An aspartate at the tip of a helix, just before the chain turns into a glycine-leucine-proline loop, is the landmark of this site on the target, the ATP-binding protein of an ABC transporter. The binder is a nanobody. Every structure and binding effect here is predicted, and none of these binders has been made or tested.

Target: MARLRASGRRASPMLEVSGLRAGYGAVEVLRGLDMQVAAGEIVAVLGANGVGKTTLNKVLSGVLRPSSGEIRFDGTRIGRATPDAIVAAGLIHVPEGRRIFPTMSVRENLELGSYRRGKPRRARNLEHVFDVFPRLRERMGQAAGTLSGGEQQMLAIGRGMMAEPRLLILDEPSLGLSPLLVEEMFTLIRRLNADGLPILLVEQNVVQSLEIASRAYILENGCFALSGSAAEVRDNPELRRAYLGM

Starting nanobody: QVQLVESGGGLVQAGGSLRLSCAASGFTSRINYMGWYRQAPGKEREFVAAIARIFDITYYADSVKGRFTISRDNAKNTVYLQMNSLKPEDTAVYYCAVVIKSVRSASERYTYWGQGTQVTVSS

Predicted starting complex, target first:
């Protein structure tokens, strides 16, 4: 799955997190995380609400400073970087809750995605987004608030793509979608990754995330309780009993 | 029929520069990555650099970061590797690679190789 890596000499991971601890005041939420996202991977961080997924995304996006540990993005330390600097480097977070601008058009929402990064190639990137999301092209002049919930989620991802991500963090992209739209969302994520975009997928939907990820981390109580290739994680007896009914 | 044609190799003194090219033709499927690998005598083939179709995302081996630059000409299906500050340990046969990934199956992946071009860096 990380087929851009050759034996004998390893390509640097795009994202490298070592010993990461973070929290809020005296309350520690992340308790020493180690993880990587390599070139060309979909890596899943899986867990229920309240186990630290939001805190991890806040740290990776520069909204929350870690108390200790290190984060490297393409070899550059970013643990103390501002959100603007992280975006400029190409680490792009699509937050849960869609967070579109409902009174602006679809096109206007997309163009705002290039504000910090991607502006010189905005027109090319817009055409790319429309190739991936034909429904957004059909509705480009329409106010974003009139889109269905599934269309709003696709608009949020499209806006993230306008920043020319070098790594895309998707924060619970399937939340609140019908079962059919969940399948469409995971197919879309696979398509984006097949085109060369590394993806950190932060999700509660264990089964479908493991079907598309190359590696996964199970987050419980601020720690990674289980990690490995998607196959190794899927075949773990405790996970199979808890999530797969086996 | 698919073809990958490398060019631009040669002999150069340490500290010098070379630019490799690889022209891809005959591909009917969307190319997901283009890149370069190298193989020195008696060693395994190792990754050098790659450029993804989406947003021209570039990847480099640690040993070449800051010295090599990969780029692509979409109109010509051609990938380039600009190699600066060359060192004797960069001596190898450089292979162009094209990767096509299946959208239907995450595990289906096809890698096509060129014939290689020799790069020799003298001290």
């Amino acid at each position: 799955m990380a087929r851009l890596r050759a034996s004998g000499r390893r390509a640097s991971p795009m994202l490298e997190v070592s010993g990461l601890r973070a929290g809020y005041g005296a309350v520690e939420v992340l308790r020493g995380l180690d993880m990587q996202v390599a070139a060309g991977e979909i890596v899943a961080v899986l867990g229920a609400n309240g186990v630290g997924k939001t805190t991890l995304n806040k740290v990776l996006s520069g909204v929350l400073r870690p108390s200790s540990g290190e984060i490297r993005f393409d070899g550059t330390r970013i643990g103390r970087a501002t959100p603007d600097a992280i975006v400029a480097a190409g680490l792009i977070h699509v937050p849960e809750g869609r967070r579109i601008f409902p009174t602006m058009s679809v096109r206007e929402n997309l163009e705002l995605g290039s504000y910090r990064r991607g502006k010189p190639r905005r027109a090319r990137n817009l055409e790319h987004v429309f190739d991936v999301f034909p429904r957004l092209r059909e509705r480009m002049g329409q106010a974003a608030g009139t889109l269905s919930g599934g269309e709003q989620q696709m608009l949020a991802i499209g806006r993230g793509m306008m920043a020319e991500p070098r790594l895309l963090i998707l924060d619970e992209p399937s939340l609140g979608l019908s079962p059919l739209l969940v399948e469409e969302m995971f197919t879309l994520i696979r398509r984006l990754n097949a085109d060369g975009l590394p993806i950190l997928l932060v999700e509660q939907n264990v089964v479908q995330s493991l079907e598309i990820a190359s590696r996964a981390y199970i987050l419980e109580n601020g720690c990674f309780a289980l990690s490995g290739s998607a196959a190794e994680v899927r075949d773990n007896p405790e996970l199979r009993r808890a999530y797969l009914g086996m | 029929q698919v073809q990958l044609v490398e060019s631009g190799g040669g002999l150069v003194q340490a500290g010098g520069s070379l630019r490799l090219s690889c022209a891809a033709s005959g591909f009917t499927s969307r190319i997901n990555y283009m890149g370069w690998y190298r193989q020195a005598p008696g060693k395994e083939r190792e990754f050098v650099a790659a450029i993804a179709r989406i947003f021209d995302i570039t990847y480099y081996a640690d040993s070449v970061k800051g010295r090599f630059t990969i780029s692509r000409d979409n109109a010509k299906n051609t990938v380039y590797l600009q190699m600066n500050s060359l060192k004797p340990e960069d001596t190898a046969v450089y292979y162009c690679a094209v990767v096509i990934k299946s959208v239907r199956s995450a595990s289906e992946r096809y890698t096509y190789w060129g014939q290689g071009t020799q790069v020799t860096v003298s001290s």

Numbering runs sequentially along each chain, without an antibody scheme. The aspartate is target D195. Mutations are always in the binder, and each variant is built on the incumbent, the best design so far.

We begin with F55->W in CDR2 and R109->P in CDR3. F55 lies against target N125, H128, M161, E164 and P165, while R109 touches target R3. Next to the starting design, this variant is predicted to bind worse. It has no reliable pose, so we can only guess that the indole is too bulky or that proline strains CDR3.

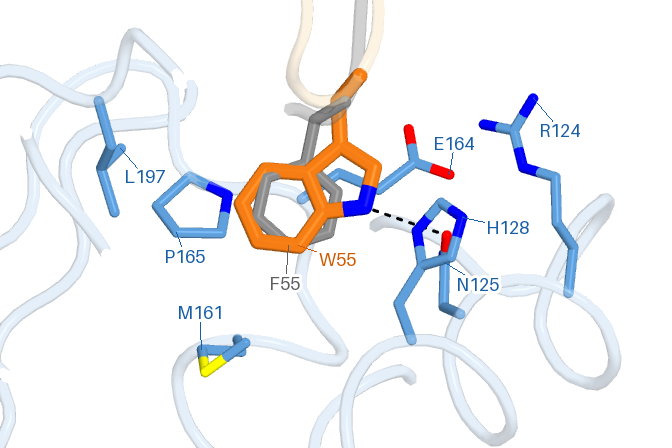
F55->W near target H128, M161 and P165, with the old side chain gray, the new one orange and target residues blue. Dashes in these pictures mark polar contacts in a single prediction; only those that persist from model to model count as bonds in the text.

F55->D comes with I57->V, which shortens a CDR2 side chain resting on target R166 and L197. Predicted binding is much lower, and the model cannot place the binder with confidence. A carboxylate near target E164 is plausibly a poor substitute for the ring, and valine offers less packing surface.

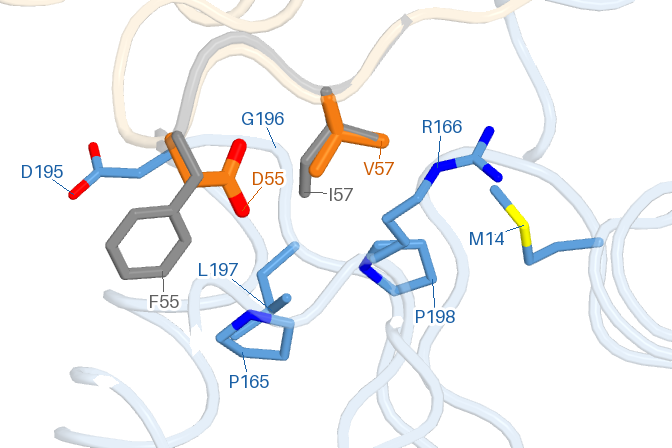
F55->D and I57->V, overlaid on the earlier pose, with target P165, R166 and L197.

Y33->I replaces a CDR1 ring that contacts target L4 and G196, and R109->E reverses the charge beside target R3. Modelled binding improves, making this the incumbent. I33 keeps the G196 contact, E109 only grazes R3, and the binder gains a hydrogen bond from V103 to target R190 through backbone, plus packing of F47 on target R10. Removing like-charge repulsion may help, as may a smaller residue at 33, but the two effects cannot be separated.

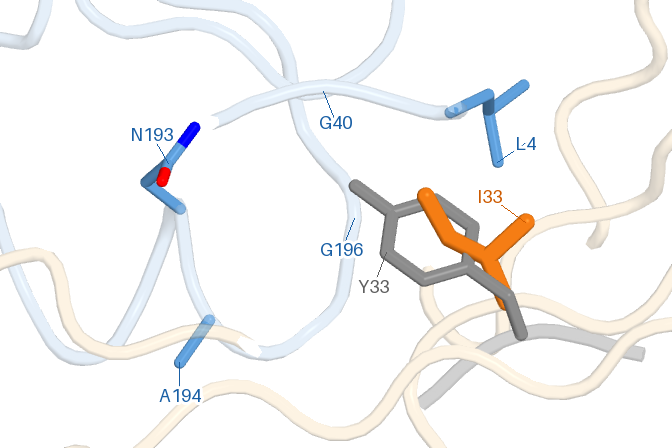
Y33->I with target L4, A194 and G196.

In CDR3, V103->Q alters that R190 partner, which also leans on target R191, and T111->Q alters a residue with no persistent contact. The variant is predicted to perform about like the incumbent, which stays. Q103 merely brushes the helix around target R191, and Q111 the target's N-terminus, so valine's contacts appear dispensable.

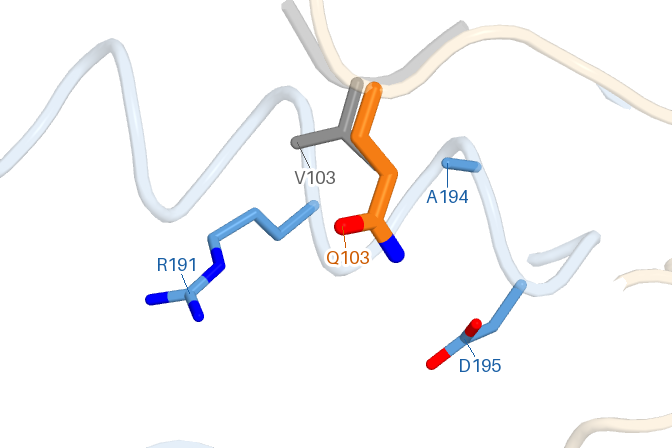
V103->Q with target R191, A194 and D195.

F55->Q and Y59->L remove two CDR2 rings. F55 occupies its patch by target H128, while Y59 covers target M14, A39 and P198 and hydrogen-bonds to the G196 backbone. The pair is predicted to be highly detrimental. No trustworthy pose emerges, perhaps because neither replacement supplies a broad, flat face.

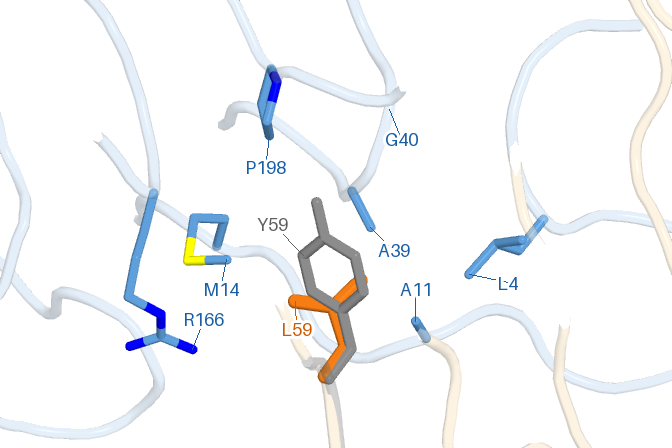
Y59->L, overlaid on the earlier pose, with target M14, A39 and P198.

I54->P and D56->N flank F55. I54 nestles against target H128, D195, G196 and L197, with a main-chain hydrogen bond to D195, and D56 forms a salt bridge with target R124. This form is expected to grip less tightly. P54 retains only packing on D195, N56 has no lasting partner, and binder R53 loses its salt bridge to D195. Proline lacks a backbone NH and asparagine lacks charge, so either could be responsible.

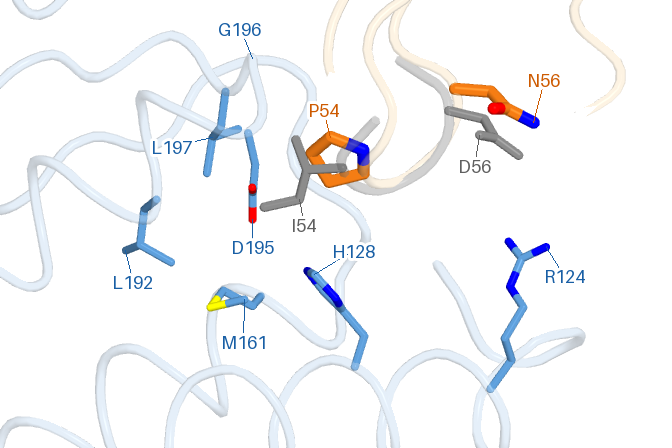
I54->P and D56->N with target R124, H128, D195 and L197.

N32->I changes a CDR1 residue that hydrogen-bonds to the backbone of target A194, and T58->E changes a CDR2 residue whose backbone bonds to target R166. Against the incumbent, the variant binds worse in the model. E58 preserves its bond, but I32 hardly reaches the helix tip, and binder R53, K101 and V103 each lose a polar contact. I suspect the nonpolar side chain at 32, which cannot donate to a carbonyl.

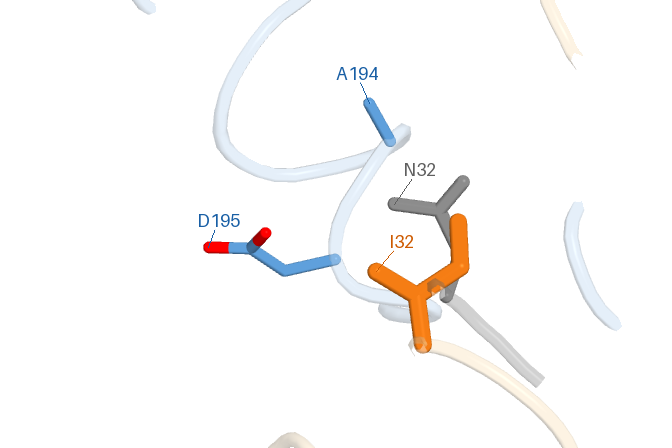
N32->I with target A194 and D195.

N32->S shortens that same A194 partner, while V99->I enlarges a CDR3 residue with no regular target contact. Computed binding is much higher, and both mutations join the incumbent. S32 bonds to the backbones of target A194 and G196, and I99 reaches target L4. Binder F55 adds target L197 and D56 adds a salt bridge to target R121, although I54 and Y59 give up their G196 contacts. A short donor probably seats more closely at the helix tip, with the extra methyl at 99 perhaps contributing.

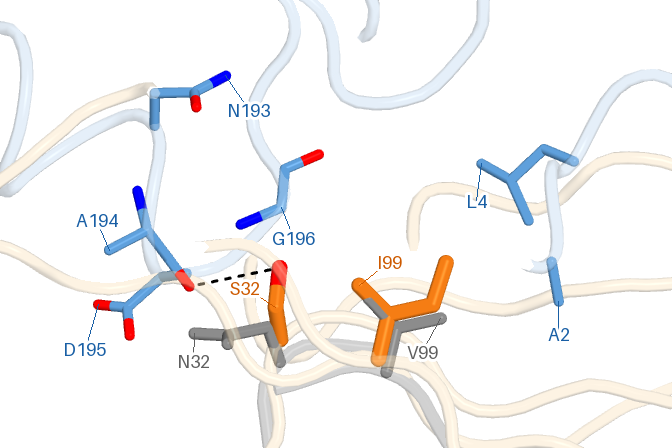
N32->S and V99->I with target L4, A194 and G196.

I31->S affects a CDR1 residue without a stable contact, and F55->G strips the ring from its patch between target H128 and L197. Predicted binding deteriorates sharply. There is no dependable pose to inspect, but glycine presumably leaves the patch empty and loosens the loop.

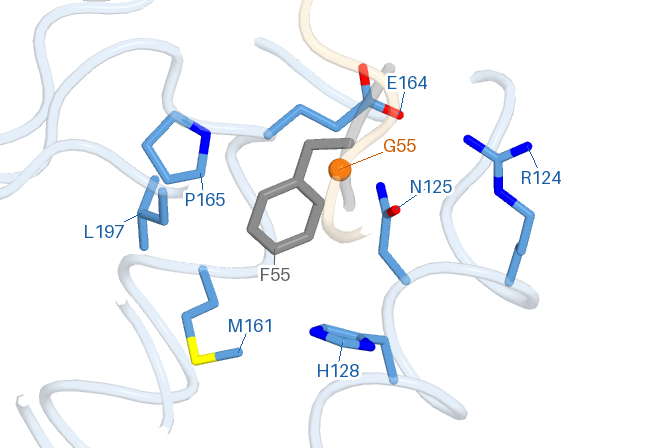
F55->G, overlaid on the earlier pose, with target H128, M161 and L197.

S32->T adds a methyl to the residue bonding target A194 and G196, and I99->M changes the side chain on target L4. In the prediction, this variant falls far short of the incumbent. M99 still meets L4, but T32 makes neither hydrogen bond, and salt bridges from binder R30 to target D195 and binder D56 to target R124 disappear. Branching at 32 may keep the hydroxyl away from the backbone.

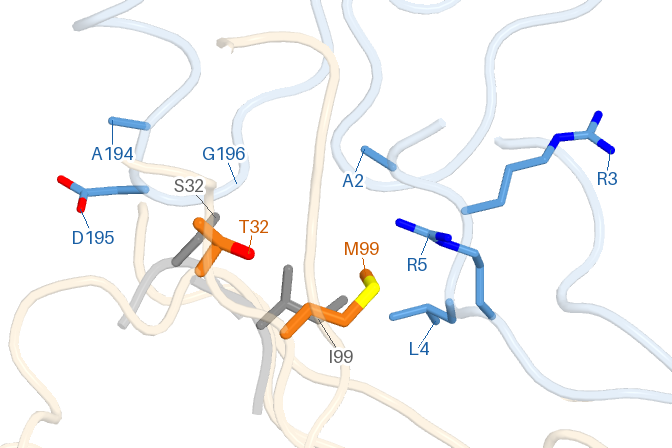
S32->T and I99->M with target L4, A194 and G196.

I33->F and I99->V change two residues that both now touch target L4. Together they are predicted to be roughly neutral, so the incumbent stands. F33 lies on target G40 and G196 instead, V99 loses contact, and binder S32 drops its G196 bond. Unless the ring is compensating, this hints that serine supplied more of the earlier gain than I99 did.

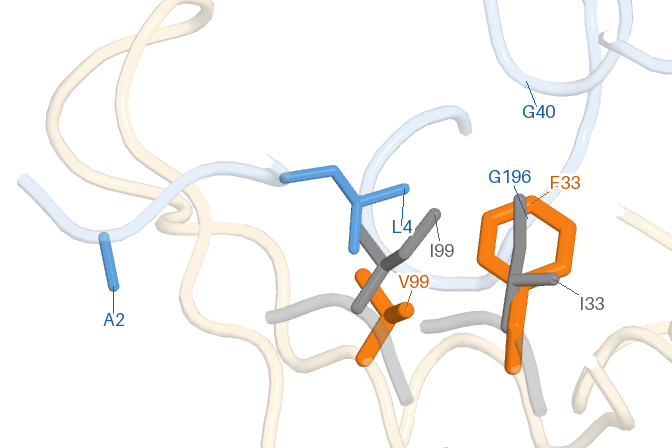
I33->F and I99->V with target L4, G40 and G196.

I54->P is now paired with K101->R. I54 holds target H128, D195 and L197, while K101 in CDR3 hydrogen-bonds to target N193 and the G40 backbone and rests on A194. The modelled grip is far weaker. R101 keeps similar partners, but P54 loses L197 and the main-chain bond to D195. Binder R53 loses its own such bond, and S32 trades both backbone bonds for one to D195. Proline disturbing this network seems the likelier cause.

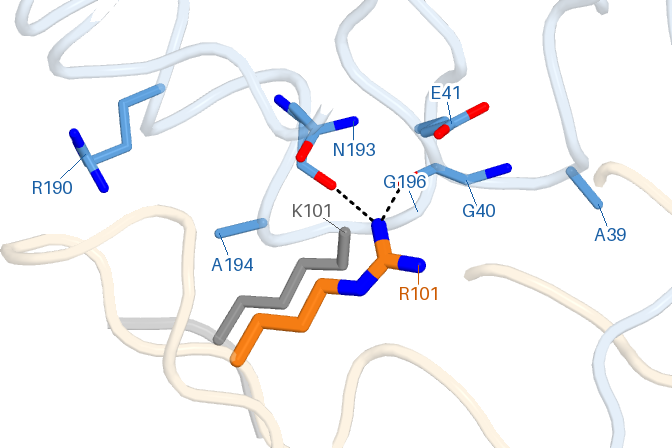
K101->R with target G40, N193 and A194.

S32->K and V103->Y put larger side chains where serine bonds to target A194 and G196 and valine touches target R191. Relative to the incumbent, predicted binding is far worse. K32 gains a salt bridge and Y103 a hydrogen bond, both to target D195, yet the serine's bonds vanish and binder R30 and R53 lose contacts with that aspartate. The newcomers probably crowd out its existing partners.

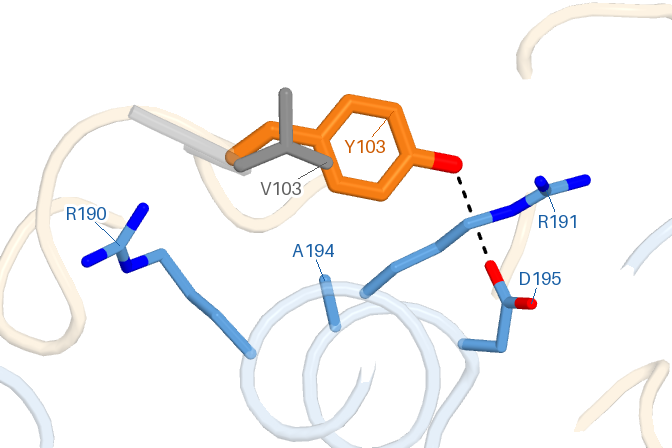
V103->Y with target R191, A194 and D195.

I54->L and F55->G alter the adjacent CDR2 residues that share target H128 and L197. Computed binding is much lower, with no credible pose. Losing the ring is the simplest explanation, which leaves leucine's own effect unknown.

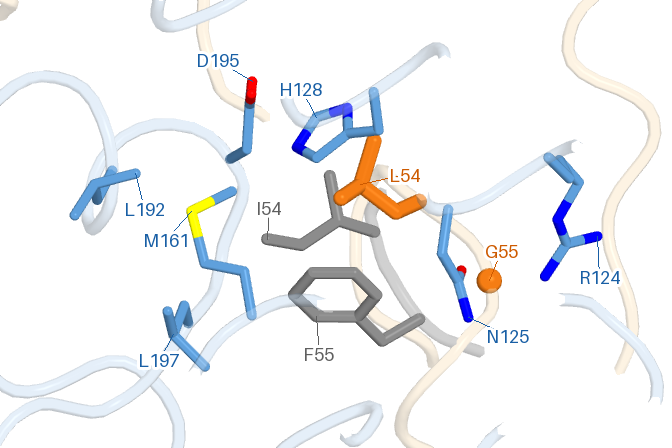
F55->G and I54->L, overlaid on the earlier pose, with target H128, M161 and L197.

The best design overall carries N32->S, Y33->I, V99->I and R109->E. It has a confidently modelled interface and is predicted to bind far better than the start.

Final nanobody: QVQLVESGGGLVQAGGSLRLSCAASGFTSRISIMGWYRQAPGKEREFVAAIARIFDITYYADSVKGRFTISRDNAKNTVYLQMNSLKPEDTAVYYCAVIIKSVRSASEEYTYWGQGTQVTVSS

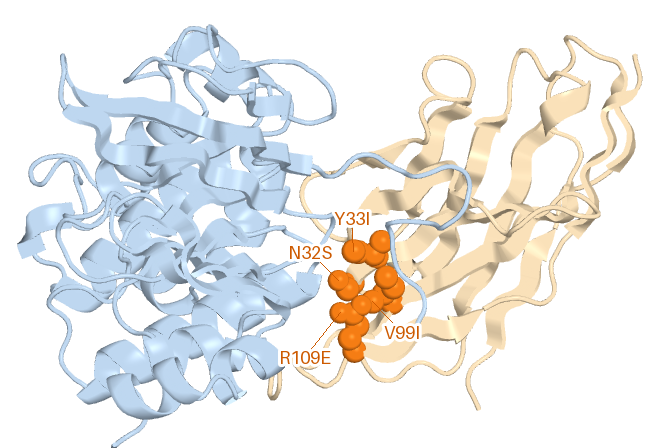
The final complex, with the target pale blue, the binder pale orange and side chains that differ from the start as orange spheres.

For this target, the predictions favor a small, unbranched hydrogen-bond donor at binder position 32, facing the backbone of target A194 and G196. In CDR2 they favor phenylalanine at 55 against target H128, M161 and P165, isoleucine at 54 with its backbone free to bond to target D195, and an acid at 56 for target R121 and R124. The best design also keeps nonpolar packing at 57 and 59, lysine at 101 by target N193, and R30 and R53 beside target D195, while positions 33, 99, 103 and 111 seem to allow some latitude. Since every mutation came with a partner, these assignments are inferences. On that basis, avoid replacing F55, putting proline at 54, branching or lengthening residue 32, and adding contacts to target D195 at the expense of those already there.